A nanobody against an F5/8 type C domain

An aspartate sat on one strand of the binding site, a negative charge beside a patch of valine and alanine, with loops nearby. It belonged to our target, an F5/8 type C domain-containing protein from Terriglobia.

The target sequence: MAPLFLLPESVVRSNGASAASEVESGWRSAQLTLGITEIVEQESLDLVLEGSTDGTTWLHPPLAAFPQKFYAGTTALLFELPPDPPVRFLRVRWAVNRWGRGSLEPRFGIYVVLEPIA

The starting nanobody: QVQLVESGGGLVQPGGSLRLSCAASGFTSGSYSVAWFRQAPGKEREGVSWLPDDGGRTTYVDSVKDRFTISRHNANNTVYLQMNMLKPEDTAIYYCAARSGLSSSRDIEFWFYWGQGTQVTVSS

The two are predicted to dock like this:
């Protein structure tokens, strides 16, 4: 299966979520990659993968959670879909924060890619 | 499944000390970051202290720095918050929280498991 961009490269400045992506059935495990292409100093990004059966109500806890990020670079993690309920939609949801005393607003350039394995 | 239970709260005079405990079950070694949050009457829940999932650098909100110490005792799956030099403004319900992966997030939506809380009252 070709890689699916759950979030195409974007600049995020505040908390948000990607649009829901409907996913094919027939896989249980996947790699999720977070790429961070831009940052400002003294900021953090929290990003999680959420699953849904209907594209509007999102399951708890998230299917995967990246370590909190402070720097540019890429991170990959592996996750499995729960056997029940059957997940048909995925999105990413994030929070950004500015930690320093500077006047700059938070800013992350990011993308998120899903690659089913099996 | 992860369950968290806080204990050790109570009434203490200013300048006193308390040690809060957060007993975890369903926890797997090295899998979770743990944090303490607190909520004073009429205020939003705020982060207090963070212990990363790898046992690395602990962090603290400035108002409790050098007074509070977070630690983990893996043999009994318990996280502690030692609170010294307590002040009336430390009065709050204290919650332990956990999540997979490394985090010091102040955003409560990025902590996925929560205890029920334990009351700390600092009063003269």

Every structure and outcome here was a computed prediction, and none was tested at the bench. Numbering ran sequentially along each chain, not by an antibody scheme. The nanobody engaged the target through its CDR3 loop, where all mutations lay unless I say otherwise.

Binding was first assessed for a candidate with S to T at position 100, S to I at 104 and F to Y at 110; it was predicted to bind more strongly than the start. Y110 kept most of the old ring's contacts, on the target's D46, V48, W94 and A95, and added hydrogen bonds to R93 and the A95 backbone. I104 reached the target's F70, while T100 made no steady contact. Those gains may have outweighed lost bonds, including the binder's R99 salt bridge to target D46. All three mutations were kept.

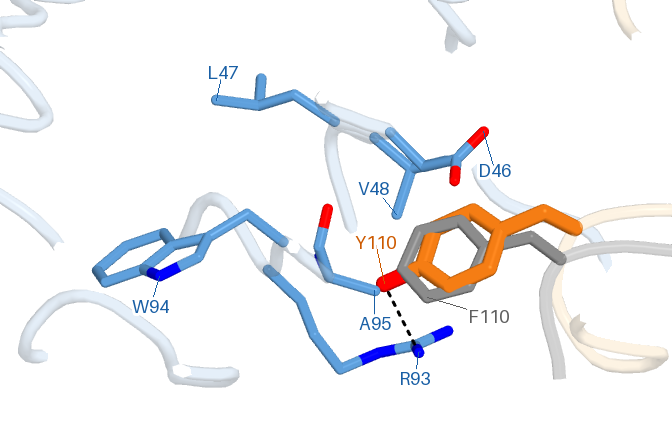
F to Y at position 110, old side chain gray and new orange, with target residues including D46, R93 and A95 in blue. Here and below, any dashes link polar atoms that lie close in one sampled model; a bond that most other predictions lack is treated as absent in the text.

Introduced into the best design so far, Y to Q at position 110 produced a predicted loss in binding. Glutamine bonded to the target's D46 backbone but gave up V48, R93 and W94. Polar contacts returned elsewhere, apparently without making up for the ring.

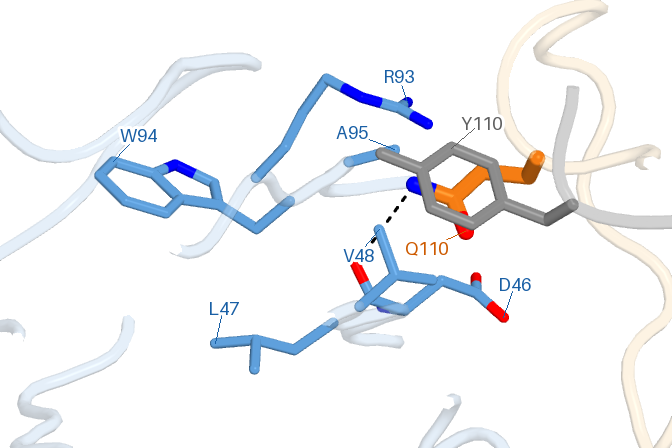
Y to Q at position 110, with the target's D46, V48 and A95.

Let's talk about T to V at position 59, in CDR2, with S to G at 105, R to K at 106 and Y to W at 110. They badly hurt predicted binding, leaving no reliable complex. Glycine removed the hydroxyl that had bonded to the target's D46, and tryptophan added bulk; either could have contributed.

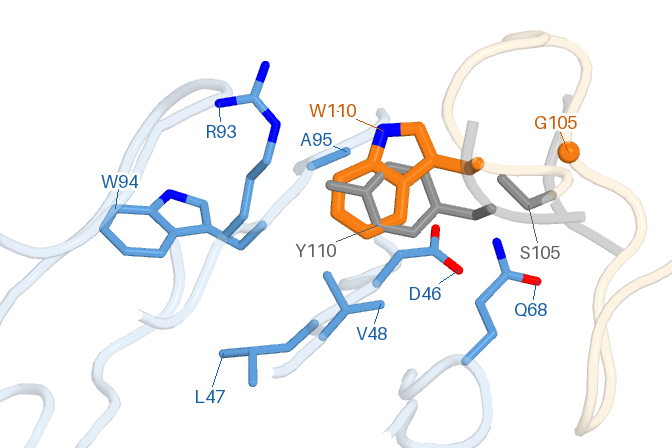
Y to W at position 110 and S to G at 105, with the target's D46, Q68 and R93.

Binding was next assessed for T to I at position 59, in CDR2, R to E at 99, S to N at 105 and Y to L at 110; it was computed to be far weaker. The nanobody could not be placed with confidence. Reversing the charge at 99, near the target's acidic D46, was one plausible cause.

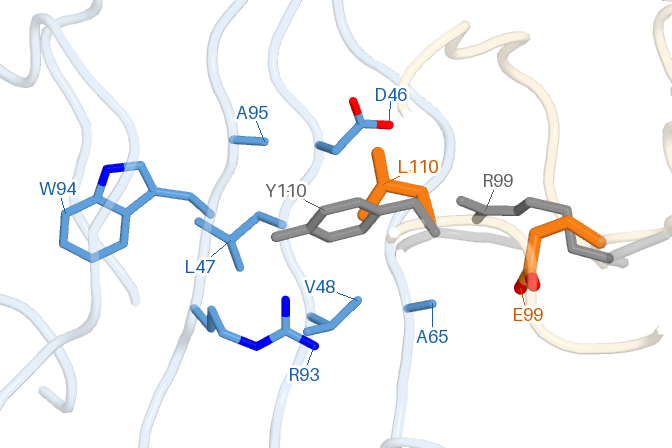
Y to L at position 110 and R to E at 99, laid onto the earlier pose, with the target's D46, V48 and A65.

On its own, Y to W at position 110 produced a large predicted loss. Tryptophan lay against the same target strands and even reached L47, but tyrosine's hydrogen bonds vanished, as did those of the binder's S105. The larger ring may have nudged the loop out of place.

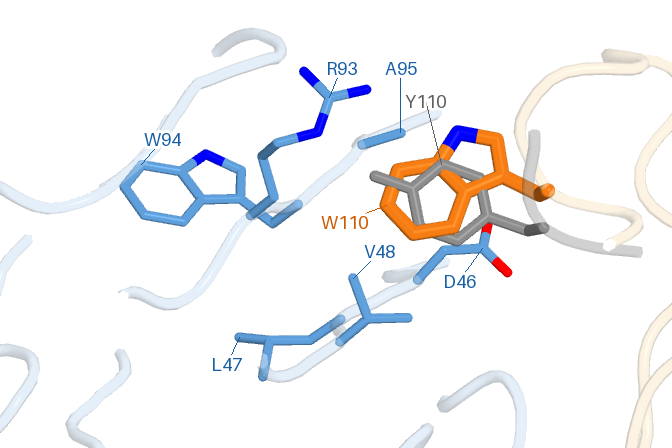
Y to W at position 110, with the target's L47, V48 and W94.

Consider R to Y at position 106. It hurt modelled binding severely, and no dependable arrangement emerged. The arginine had held no steady target contact in the best design so far, so the contacts did not explain this.

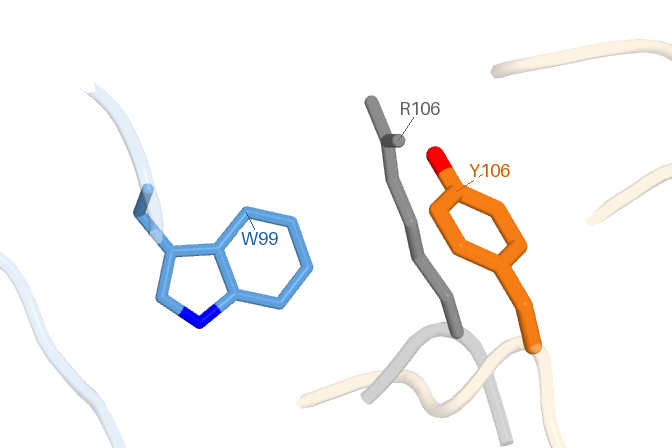
R to Y at position 106, with the target's W99.

The candidate with S to E at position 103, E to A at 109 and F to I at 112 was predicted to bind far less strongly, its placement uncertain. It put an acid near the target's D46, removed the salt-bridge partner of R93, and took an aromatic ring away from V48, P62 and A65. These effects could not be separated.

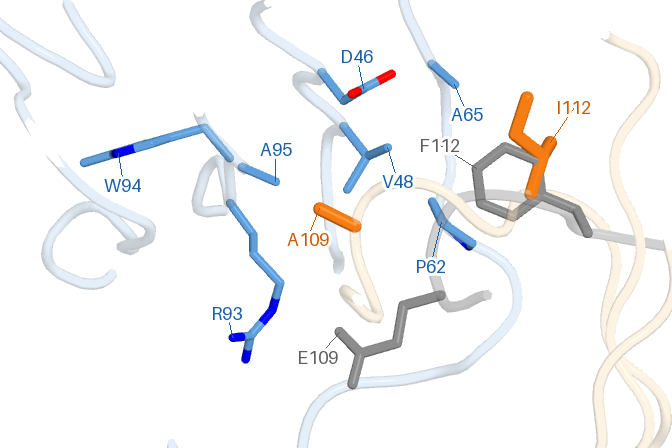
F to I at position 112 and E to A at 109, with the target's V48, P62 and R93.

Introduced alone, Y to R at position 110 produced a steep fall in predicted binding, with no trustworthy complex. A flexible positive side chain probably suited neither the target's hydrophobic V48 nor its positive R93.

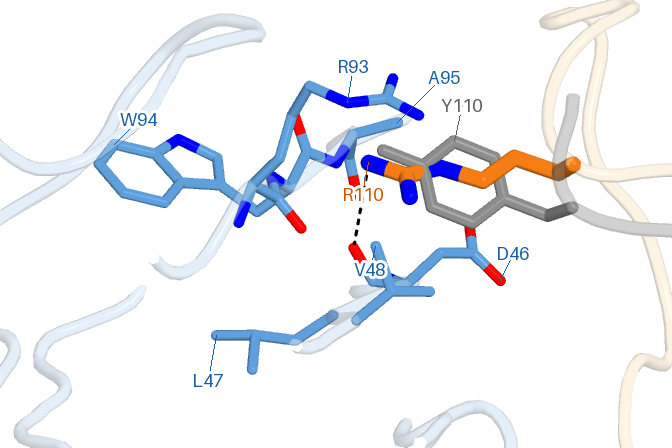
Y to R at position 110, with the target's D46, V48 and R93.

Let's turn to L to S at position 102. It helped predicted binding and was carried forward. Both residues made the same backbone-to-backbone hydrogen bond with the target's Q68, so the contacts offered no clear reason.

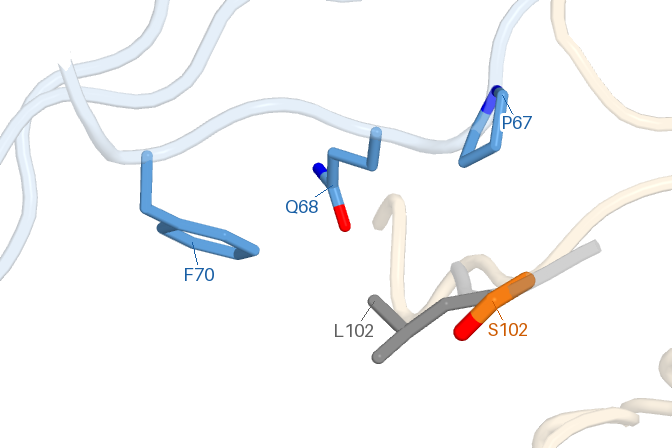
L to S at position 102, with the target's P67, Q68 and F70.

Binding was then assessed for S to D at position 102, S to T at 103 and F to Y at 112; it was predicted to be far weaker than in the best design so far. No convincing complex formed. An added acid near the target's D46, or a hydroxyl on the ring resting against its V48, P62 and A65, may have been unwelcome.

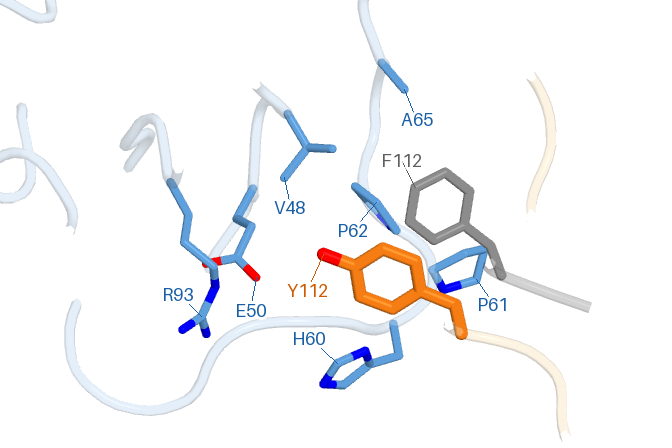
F to Y at position 112, with the target's V48, H60, P62 and A65.

Introduced together, D to S at position 53, in CDR2, G to Q at 101, S to Y at 102 and Y to Q at 110 produced a predicted gain, and all were kept. Q101 settled against the target's F66 and P67, where glycine had made no steady contact. Y102 retained the backbone bond and laid its ring on the target's Q68 and F70. S53 stayed out of the interface, and Q110 again traded ring contacts for a bond to the target's D46 backbone. The binder's R99 and S103 regained their bonds to that aspartate, while S105 lost its own. Since Q110 alone had been a setback, the new packing at 101 and 102 plausibly paid for it, though no candidate isolated that effect.

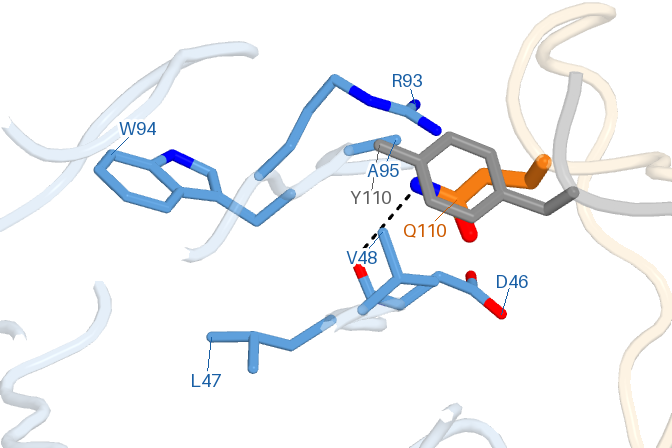
Y to Q at position 110, with the target's D46, R93 and A95.

Now take I to N at position 104, D to S at 107, Q to V at 110 and F to R at 112. They greatly hurt predicted binding and left the complex unresolved. Polar side chains replaced hydrophobic ones that had leaned on the target's W99, V48 and P62, and the hydrogen-bond partners of its N15 and D46 backbone changed too.

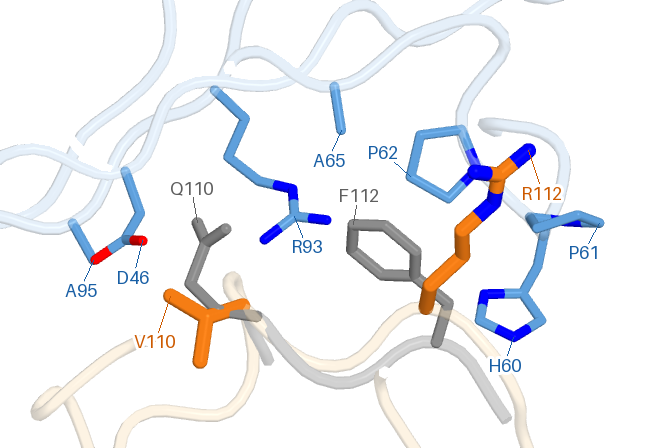
F to R at position 112 and Q to V at 110, with the target's D46, P62 and A95.

The candidate with Y to W at position 113 was expected to bind far less strongly. Tyrosine had rested on the target's P61, a common pairing of aromatic ring and proline. Tryptophan yielded no reliable placement, perhaps because it was too large there.

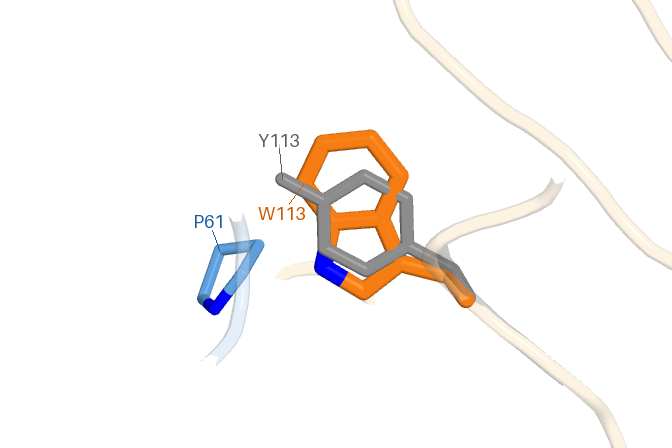
Y to W at position 113, laid onto the earlier pose, with the target's P61.

Put into the best design so far, Q to G at position 101, Y to L at 102, I to G at 104 and Q to F at 110 produced a large computed loss. Backbone bonds to the target's Q68 survived, and F110 regained broad contact with the strands. But side-chain packing against the target's F66, P67, F70 and W99 disappeared, suggesting that the ring could not replace a grip on those loops.

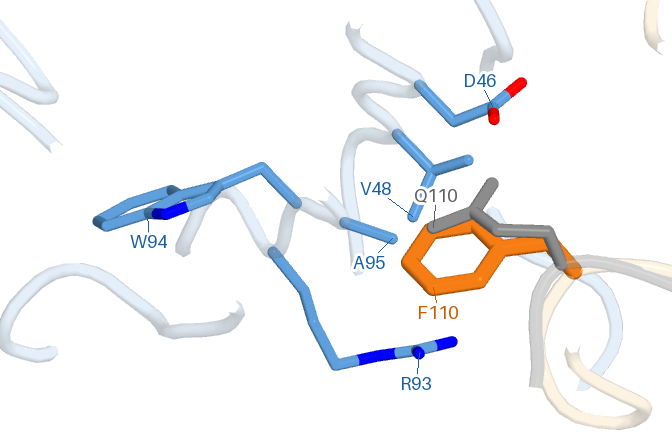
Q to F at position 110, with the target's V48, R93 and W94.

Let's look at Y to L at position 102, D to S at 107 and F to I at 112. They hurt predicted binding heavily, with no credible complex to inspect. Losing the rings that met the target's F70 and P62 may have mattered, as may losing the aspartate bonded to its N15.

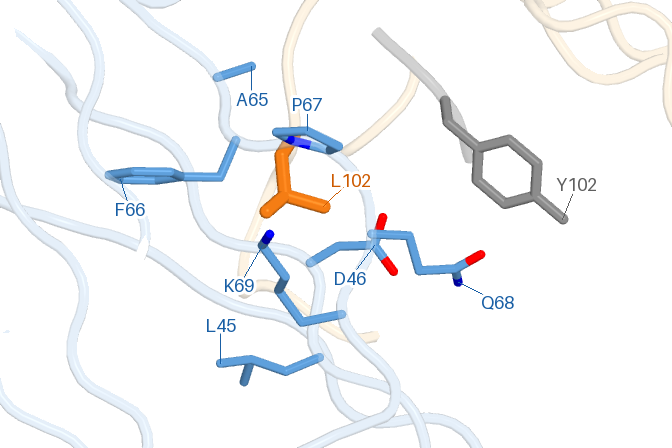
Y to L at position 102, laid onto the earlier pose, with the target's F66, P67 and Q68.

Binding was assessed for S to I at position 103; the candidate was modelled to bind far less strongly. Serine had hydrogen-bonded to the target's D46 and touched Q68. Isoleucine merely pressed against D46, and the binder's R99 salt bridge was among the bonds lost. Covering a charge with hydrocarbon while removing its partners was probably costly.

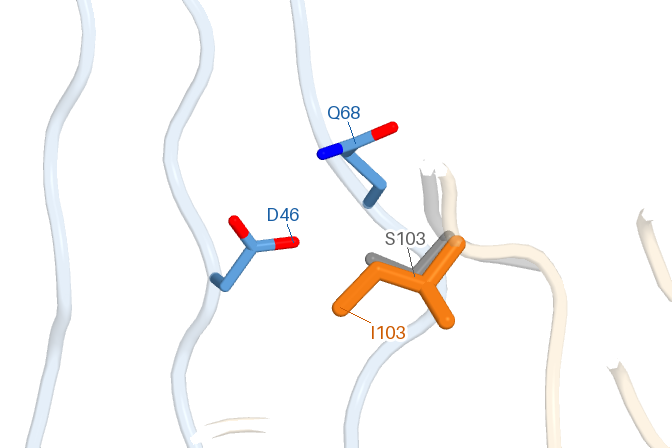
S to I at position 103, with the target's D46 and Q68.

Introduced instead, S to E at position 103 produced a large predicted loss, with no well-defined complex. A hydrogen-bond donor to the target's D46 had become a negative charge that probably repelled it.

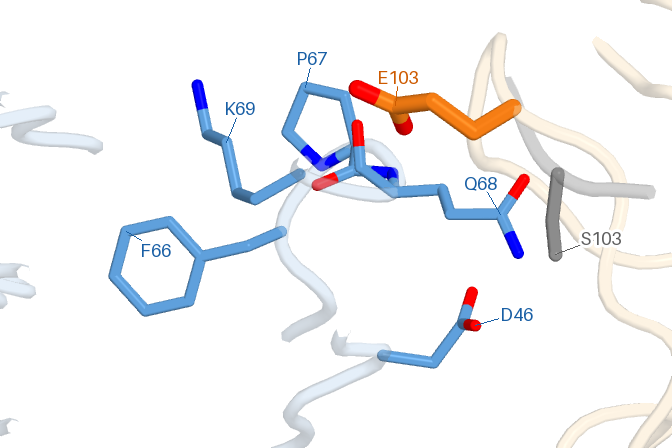
S to E at position 103, laid onto the earlier pose, with the target's D46 and Q68.

The best design overall was therefore the one carrying S53, T100, Q101, Y102, I104 and Q110. It had a confidently modelled interface and was predicted to bind far better than the start.

Its sequence: QVQLVESGGGLVQPGGSLRLSCAASGFTSGSYSVAWFRQAPGKEREGVSWLPSDGGRTTYVDSVKDRFTISRHNANNTVYLQMNMLKPEDTAIYYCAARTQYSISRDIEQWFYWGQGTQVTVSS

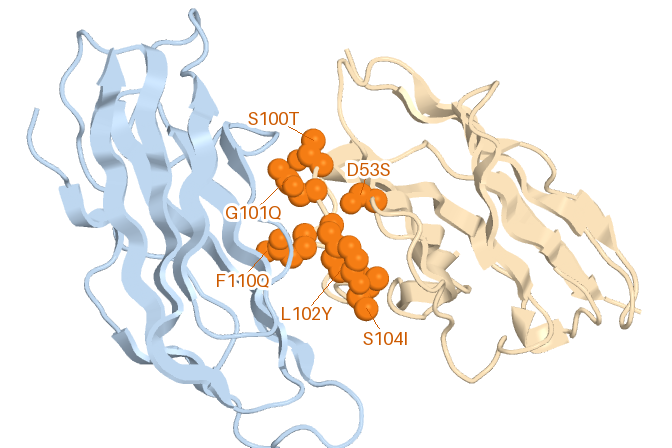
The whole final complex, target pale blue and binder pale orange, with side chains that differ from the start as orange spheres.

So what did this target want? The predictions favored a CDR3 that met the target's D46 with polar partners: arginine at 99 and a small serine at 103. They favored designs covering the target's loops, with binder Q101 on F66 and P67, Y102 on Q68 and F70, I104 on W99, F112 on P62 and Y113 on P61. The binder's D107 and E109 supplied acids for the target's N15 and R93, though neither was changed alone. At 110, tyrosine beat every single replacement tried, yet glutamine served alongside larger residues at 101 and 102.

The predictions disfavored acidic or bulky hydrophobic side chains at 103, tryptophan or arginine at 110, tyrosine at 106 and tryptophan at 113. Every combination that replaced the binder's F112 also fared poorly.